# Fitting a minibinder to CysO

The binder covers a patch of the archaeal sulfur carrier protein CysO made up of neighboring strands, a short helical stretch and the loop near the C-terminus. Every structure and binding outcome here comes from computational prediction, not measurement.

The target sequence: MVIVRLATPLRKFSGGKPEIKTEGSTVREVIDNIEAKSPGFADKILDDSDIKQFINIFHNNEDIRFQKGIDTEIKPDDVLSILPAVSGG

The starting binder, a helical protein of 76 residues: GPKEDKKLLKLLDILLKVIEKDPKYWEKEYPVEVMYLKSLLPKSEKEKVNAMKSFVKFDPEFVEIAIKYYKKNIAQ

This is the structural model for those sequences.
């Protein structure tokens, strides 16, 4: 199970909780699994199957854009953090 | 401008003071916001200002909650 932490504006997709657990071996799969349980999530996160420019996703506190992006591989008990903010310079 | 930049830097200082007053609570209830704000500490003033502009725009509810806490529990 992957730990997914959502910033306050995204918490309707976690039932108002700061984090949820879900399955997935990539960021893409995790997003798809959240979407299946909470329709509308992918529309907030993705543009044409890639992450929106003003959405930041961190895998174990590192921006996934410096990893494999949406295809970043995830192990059990890894942490994703998702927030709508402009990435710092 | 410079006046707006000072306000944003002051806001970051306030939010960090809020977190430090009760780190266990804020880290548990707002882990993403805490992680993001702490990540700004080593950044330049320009980077902090740009990040804070974005943060206030996209997460105003957290800012409101934290400012209320600051006024009640920290500001004297």

Each step alters the binder and is compared with the best design so far, initially this one.

## 1. Tyr30Met

Is the Tyr30Met variant predicted to be a stronger binder or a weaker one? A weaker one. The binder's Tyr30, in a loop, rests against the target's Arg11, while methionine only grazes Arg11 and Thr8. A flat ring probably supports arginine better than a flexible chain does. Tyrosine stays.

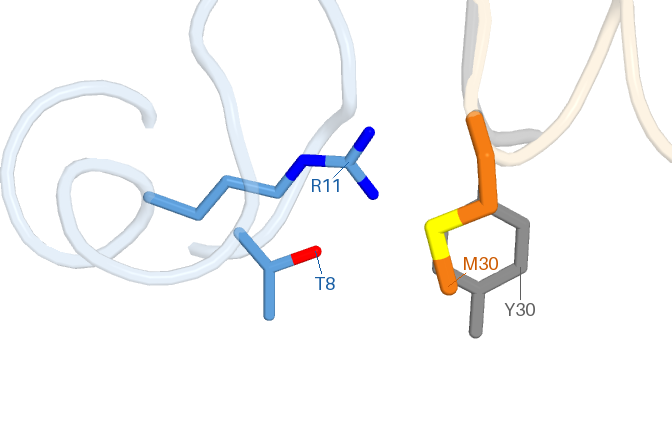
Tyr30Met beside the target's Thr8 and Arg11, with the old side chain gray, the new one orange and target residues blue. These views use one predicted model apiece and draw its polar contacts as dashes; the text goes by what most predictions agree on, which may be fewer bonds.

## 2. Glu61Ser

Would Glu61Ser be expected to raise or lower binding? Neither; it would likely leave binding about the same. Both side chains merely brush the target's Thr8 from the binder's fifth helix, so there seems little to lose. Glutamate is retained.

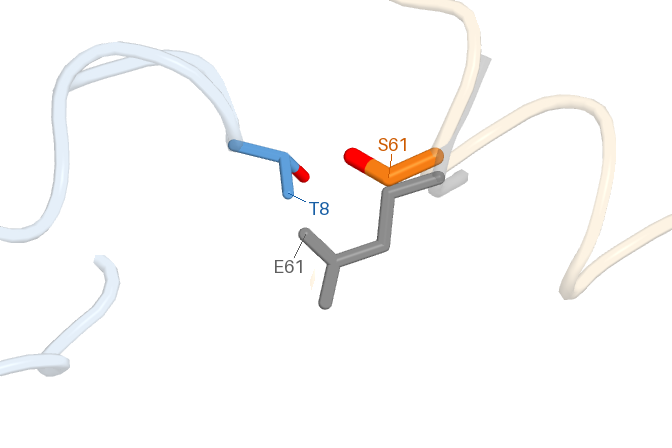
Glu61Ser near the target's Thr8.

## 3. Phe58Trp

Does Phe58Trp gain or lose predicted affinity? Neither; it is roughly conserved. On the binder's fourth helix, Phe58 touches the target's Phe54 and Pro84. Tryptophan keeps only Pro84, and the binder's Glu33 slips off the target's Ala7. The larger ring brings no evident benefit and is not adopted.

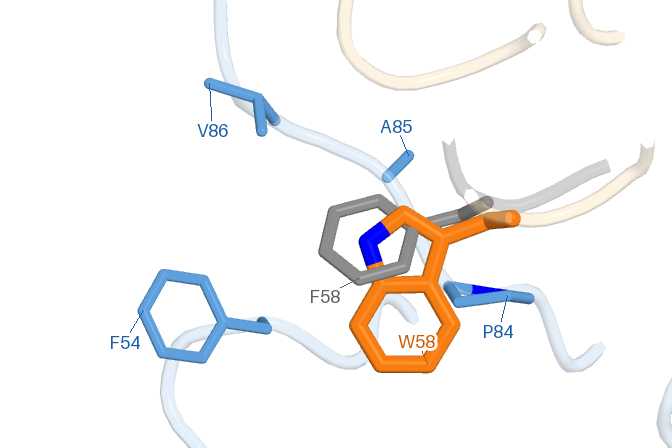
Phe58Trp with the target's Phe54, Pro84, Ala85 and Val86.

## 4. Asp59Ser

Which direction does modelled binding move with Asp59Ser? Sharply downward. The binder's loop residue Asp59 lies against the target's Pro9, and with serine no reliable bound arrangement emerges. Serine may be too small to maintain that contact, though without a dependable structure this is a guess. Aspartate stays.

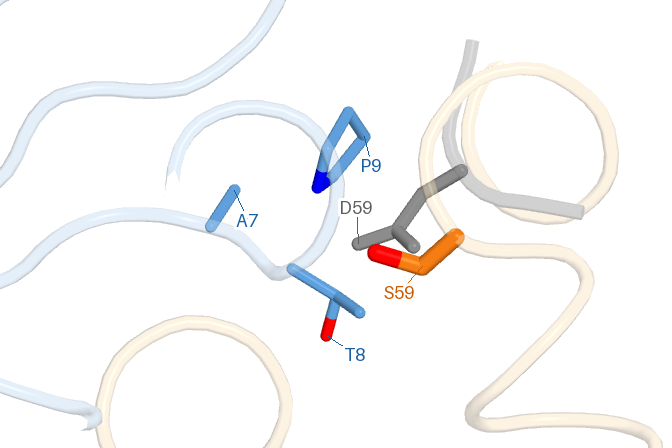
Asp59Ser near the target's Ala7, Thr8 and Pro9.

## 5. Phe58Glu

What does Phe58Glu do to predicted affinity? It raises it. Like tryptophan, glutamate keeps the target's Pro84 and gives up its Phe54. This time, however, the binder's Tyr36 gains a hydrogen bond to the backbone of the target's Val86, so the benefit may be indirect. Glu58 is carried forward.

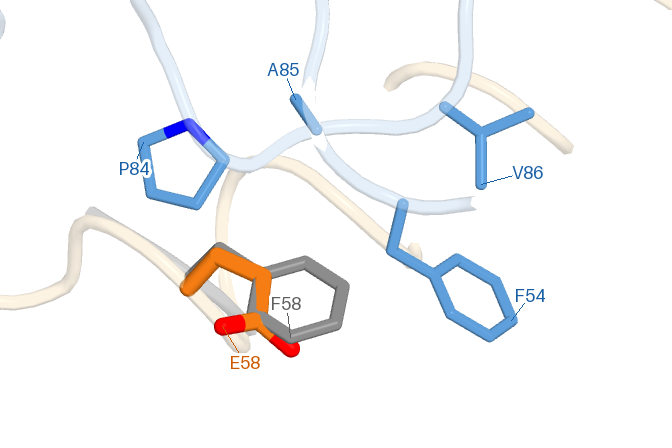
Phe58Glu with the target's Phe54, Pro84, Ala85 and Val86.

## 6. Ser54Phe

Does Ser54Phe make for stronger or weaker predicted binding than the best design so far? Stronger. Ser54, on the binder's fourth helix, touches the target's Ala85 and Val86 and hydrogen-bonds to the Val86 backbone. Phenylalanine gives up that bond but lies against Val86 and the target's own Phe54. Covering these nonpolar groups apparently outweighs the loss, and the substitution is kept.

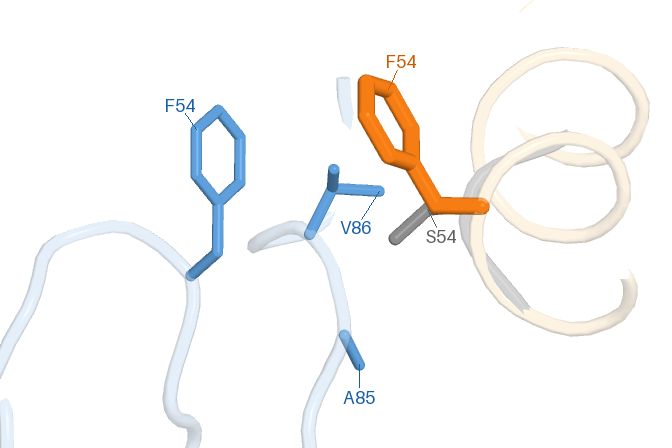
Ser54Phe facing the target's Phe54, Ala85 and Val86.

## 7. Glu47Asp

Should we expect Glu47Asp to raise or lower binding? Neither, most likely. The substitution shortens a side chain on the binder's fourth helix while preserving its charge, and neither version makes lasting contact with CysO. Glutamate remains.

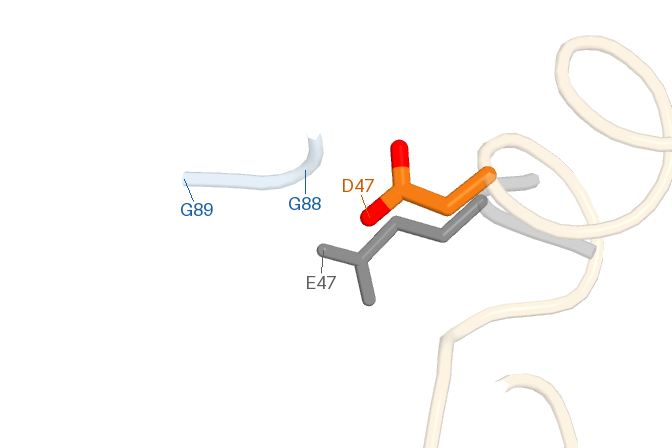
Glu47Asp with the target's Gly88 and Gly89.

## 8. Tyr30Phe/Pro31Asp

Does Tyr30Phe/Pro31Asp gain or lose affinity in the prediction? It loses a great deal. Phenylalanine only skims the target's Thr8 and Arg11, where tyrosine sat firmly against Arg11. At the start of the binder's third helix, Pro31 touches the target's Arg5 and Pro18; aspartate forms a salt bridge with Arg5 but loses Pro18.

The binder's Met35 also picks up the target's Asn61, yet the new contacts evidently do not compensate. Either substitution could be responsible, and both are dropped.

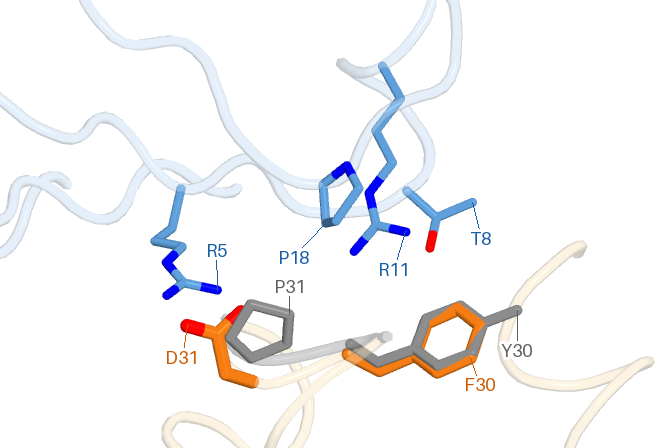
Tyr30Phe/Pro31Asp with the target's Arg5, Thr8, Arg11 and Pro18.

## 9. Ala51Met/Phe54Leu

Which way does computed binding move with Ala51Met/Phe54Leu? Far downward. On the binder's fourth helix, Ala51 hardly reaches the target's Val86, while methionine extends to its Gly88. Leucine at 54 holds Val86 but loses the target's Phe54, and the binder's Met35 gains the target's Ser81. The missing contact between rings is a plausible cause, but the pair cannot be separated. Neither is kept.

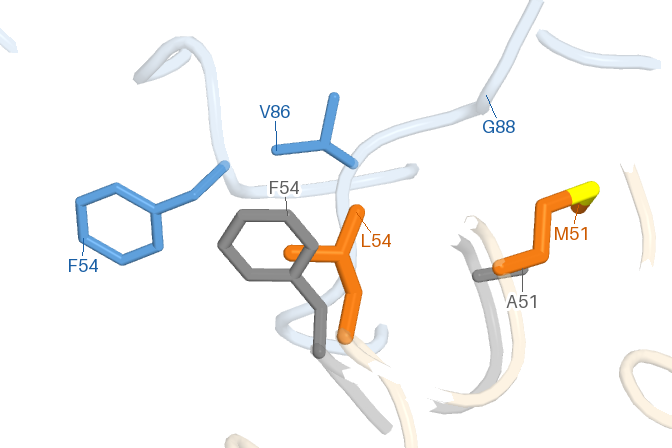
Ala51Met/Phe54Leu with the target's Phe54, Val86 and Gly88.

## 10. Tyr36Leu

What is Tyr36Leu predicted to do to affinity? Lower it greatly. From the binder's third helix, Tyr36 touches the target's Phe58, Leu83 and Ala85 and hydrogen-bonds to the Val86 backbone. Leucine touches just Leu83 and Val86, and its side chain cannot hydrogen-bond. Although the binder's Ala51 and Phe55 also settle against Val86, this site seems to need tyrosine's reach and polar tip. Tyr36 stays.

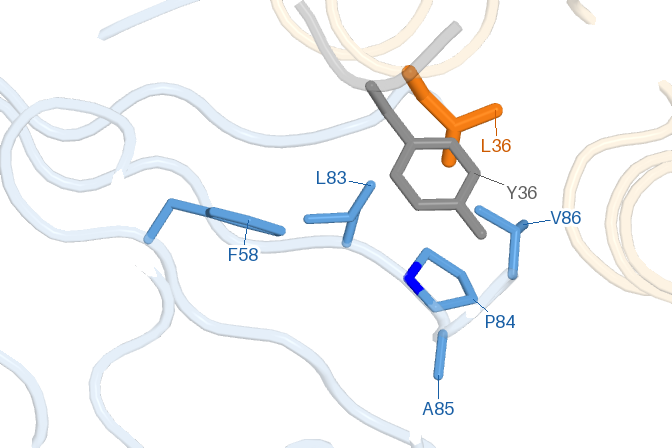
Tyr36Leu among the target's Phe58, Leu83, Pro84, Ala85 and Val86.

## 11. Met35Arg

Is Met35Arg modelled as a stronger binder or a weaker one? A much weaker one. Met35, on the binder's third helix, leans on the target's Phe58, and the arginine variant cannot be placed on CysO with confidence. Burying a charge against this largely nonpolar strand surface is probably costly. Methionine is retained.

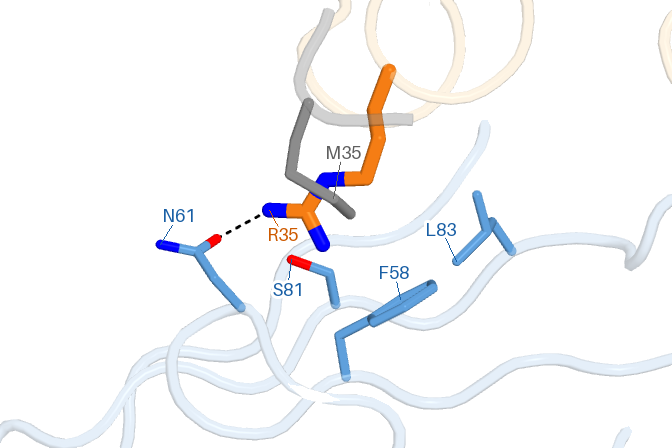
Met35Arg near the target's Phe58, Asn61, Ser81 and Leu83.

## 12. Glu33Met

Would Glu33Met be expected to raise or lower binding? Lower it, most likely by a wide margin. Glu33, on the binder's third helix, touches the target's Ala7, hydrogen-bonds to the backbone and side chain of Thr8, and forms a salt bridge with Arg11. Methionine offers only nonpolar contact with Ala7 and Leu83.

The binder's Met35 gains the target's Asn61 and Ser81, and its Asp59 bonds to Thr8, but these seem poor replacements for the carboxylate's network. The substitution is dropped.

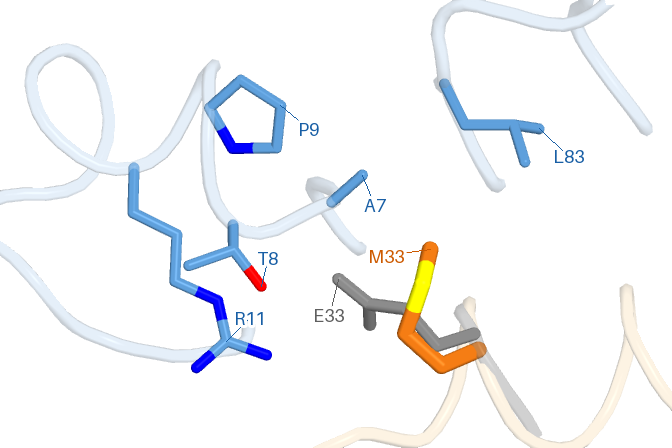
Glu33Met with the target's Ala7, Thr8, Pro9, Arg11 and Leu83.

## 13. Glu33Asp/Asp59Tyr

Does Glu33Asp/Asp59Tyr gain or lose predicted affinity against the best design so far? It gains. Aspartate at 33 preserves the interactions with the target's Ala7, Thr8 and Arg11 and nestles against Thr8. Tyrosine at 59 keeps the target's Pro9, extends to Ala7 and Pro84, and hydrogen-bonds to the Pro84 backbone.

Elsewhere, the binder's Met35 gains the target's Leu83 and its Phe62 gains Thr8, while its Glu58 and Glu61 lose Pro84 and Thr8, respectively. Linking the target's helical stretch to its C-terminal strand may help, but neither substitution can take sole credit. Both are carried forward.

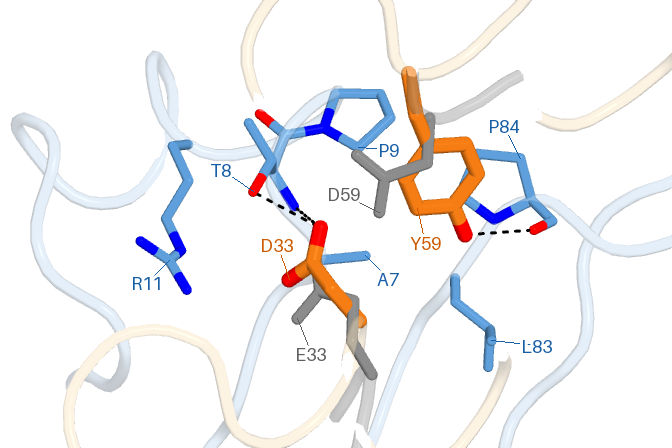
Glu33Asp/Asp59Tyr with the target's Ala7, Thr8, Pro9, Arg11, Leu83 and Pro84.

## 14. Tyr59Arg

Where does predicted binding go with Tyr59Arg? Steeply downward. The binder's Tyr59 fits among the target's Ala7, Pro9 and Pro84, and arginine yields no trustworthy complex. Since aspartate was tolerated here earlier, charge as such is an unlikely explanation; a long, positive side chain may simply suit the site poorly. Tyrosine stays.

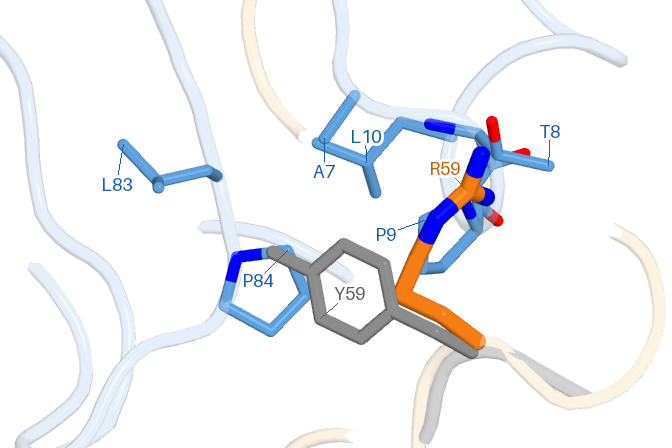
Tyr59Arg, laid onto the earlier design's pose, with the target's Ala7, Thr8, Pro9, Leu10, Leu83 and Pro84.

## 15. Asn50Asp

What does Asn50Asp do to computed affinity? It leaves it essentially unchanged. Asn50, on the binder's fourth helix, brushes the target's Val86 and Ser87, and aspartate brushes only Val86. The added charge probably remains in solvent. Asparagine is kept.

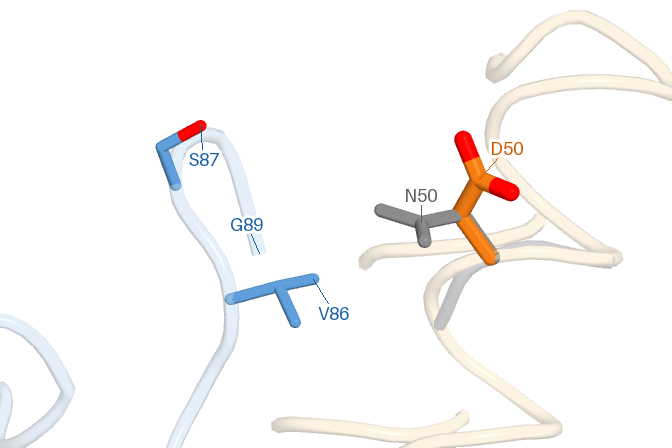
Asn50Asp near the target's Val86, Ser87 and Gly89.

## 16. Phe54Asn

Is Phe54Asn predicted to bind more strongly or more weakly? Much more weakly. The binder's Phe54 now covers the target's Phe54, Pro84, Ala85 and Val86. Asparagine retains only Val86, hydrogen-bonding to its backbone as serine did.

The binder's Tyr36, Phe55 and Tyr59 gain contact with Val86, but Tyr36 loses its hydrogen bond there and its contact with Ala85, and Met35 loses the target's Leu83. Broad nonpolar coverage again appears more valuable than a polar side chain's bond, so phenylalanine stays.

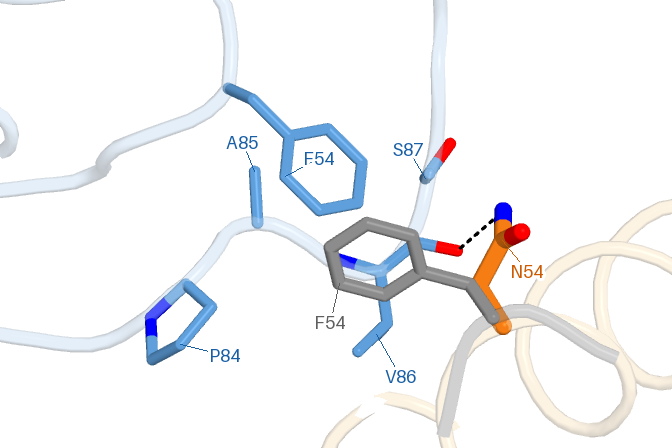
Phe54Asn with the target's Phe54, Pro84, Ala85, Val86 and Ser87.

## 17. Pro31Trp/Tyr36Val

Would Pro31Trp/Tyr36Val be expected to raise or lower binding? Lower it drastically, in all likelihood. The binder's Pro31 meets the target's Arg5 and Pro18, while its Tyr36 touches Leu83 and Ala85 and bonds to the Val86 backbone. With both replaced, the predicted placement is unreliable. Tryptophan may crowd its site, and valine lacks tyrosine's reach, but their effects cannot be untangled. Both are discarded.

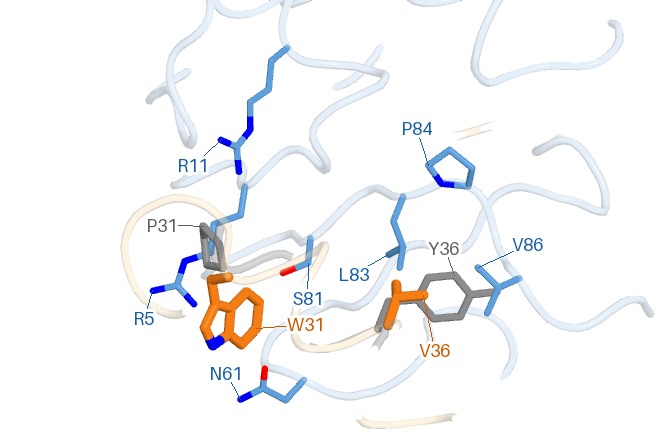
Pro31Trp/Tyr36Val with the target's Arg5, Arg11, Asn61, Ser81, Leu83, Pro84 and Val86.

## 18. Phe62Gln

Does Phe62Gln gain or lose modelled affinity? It loses heavily. Phe62, on the binder's fifth helix, sits against the target's Thr8, and glutamine gives no convincing bound structure. That modest contact hardly explains so large a drop; the ring may also brace the binder's own fold. Phenylalanine remains.

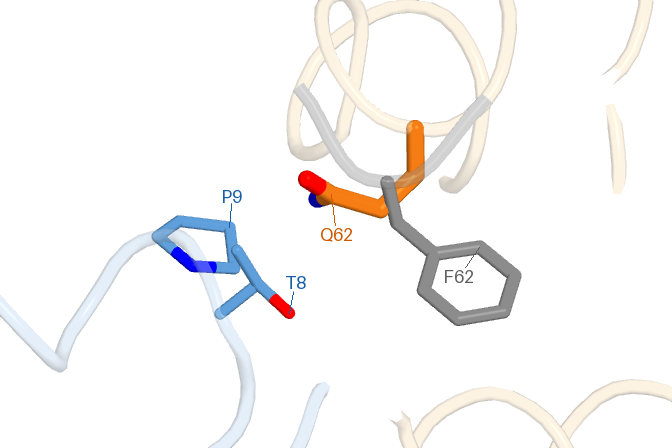
Phe62Gln near the target's Thr8 and Pro9.

## 19. Glu47Asn

Which direction does predicted binding move with Glu47Asn? Nowhere; it stays about flat. The binder's Glu47 has no steady partner on CysO, while asparagine reaches the target's terminal Gly89. Touching a probably mobile tail seems to add little, and the substitution is not adopted.

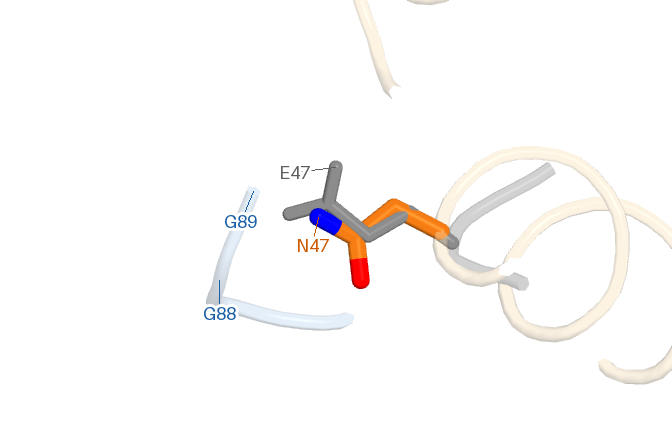
Glu47Asn with the target's Gly88 and Gly89.

## The final design

The best design overall comes from step 13 and carries Glu33Asp/Ser54Phe/Phe58Glu/Asp59Tyr. It is predicted to bind far better than the starting design, with a confidently modelled interface.

Its sequence: GPKEDKKLLKLLDILLKVIEKDPKYWEKEYPVDVMYLKSLLPKSEKEKVNAMKFFVKEYPEFVEIAIKYYKKNIAQ

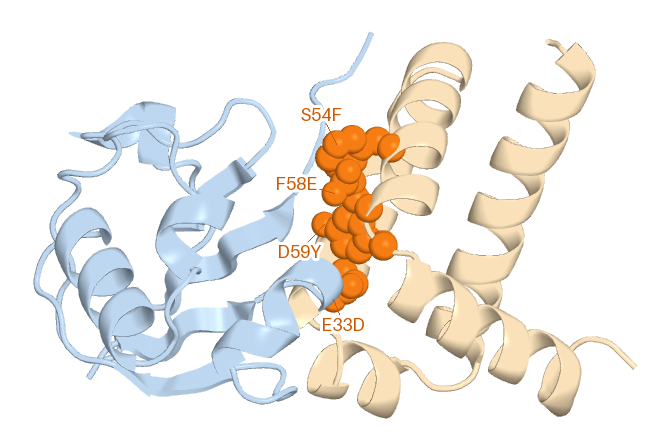
The whole final complex, with CysO pale blue, the binder pale orange and side chains that differ from the start as orange spheres.

## What CysO wants from a binder

Around the target's Thr8 and Arg11, the predictions favor a carboxylate at binder position 33, tyrosine at 30 and phenylalanine at 62. The backbone of the binder's Glu29 also bonds to Arg11.

Across the strands, they favor mostly nonpolar contact. The binder's Pro31 meets the target's Arg5 and Pro18, Met35 covers Phe58 and Leu83, and Val32, never varied, touches Arg5, Leu6, Ala7, Ser81 and Leu83.

Toward the target's C-terminus, they favor aromatic side chains: phenylalanine at binder position 54 over the target's Phe54 and Val86, and tyrosines at 36 and 59 bonding to the Val86 and Pro84 backbones. Tyr59 arrived together with Asp33, so its individual benefit is uncertain. Position 58 is the exception, doing better with glutamate than with either ring.

The substitutions tried at binder positions 47, 50 and 61 make little predicted difference. The predictions argue against removing the carboxylate at 33, replacing the rings at 30, 36, 54 or 62 with the smaller or more flexible side chains tried, or placing arginine at 35 or 59 or serine at 59.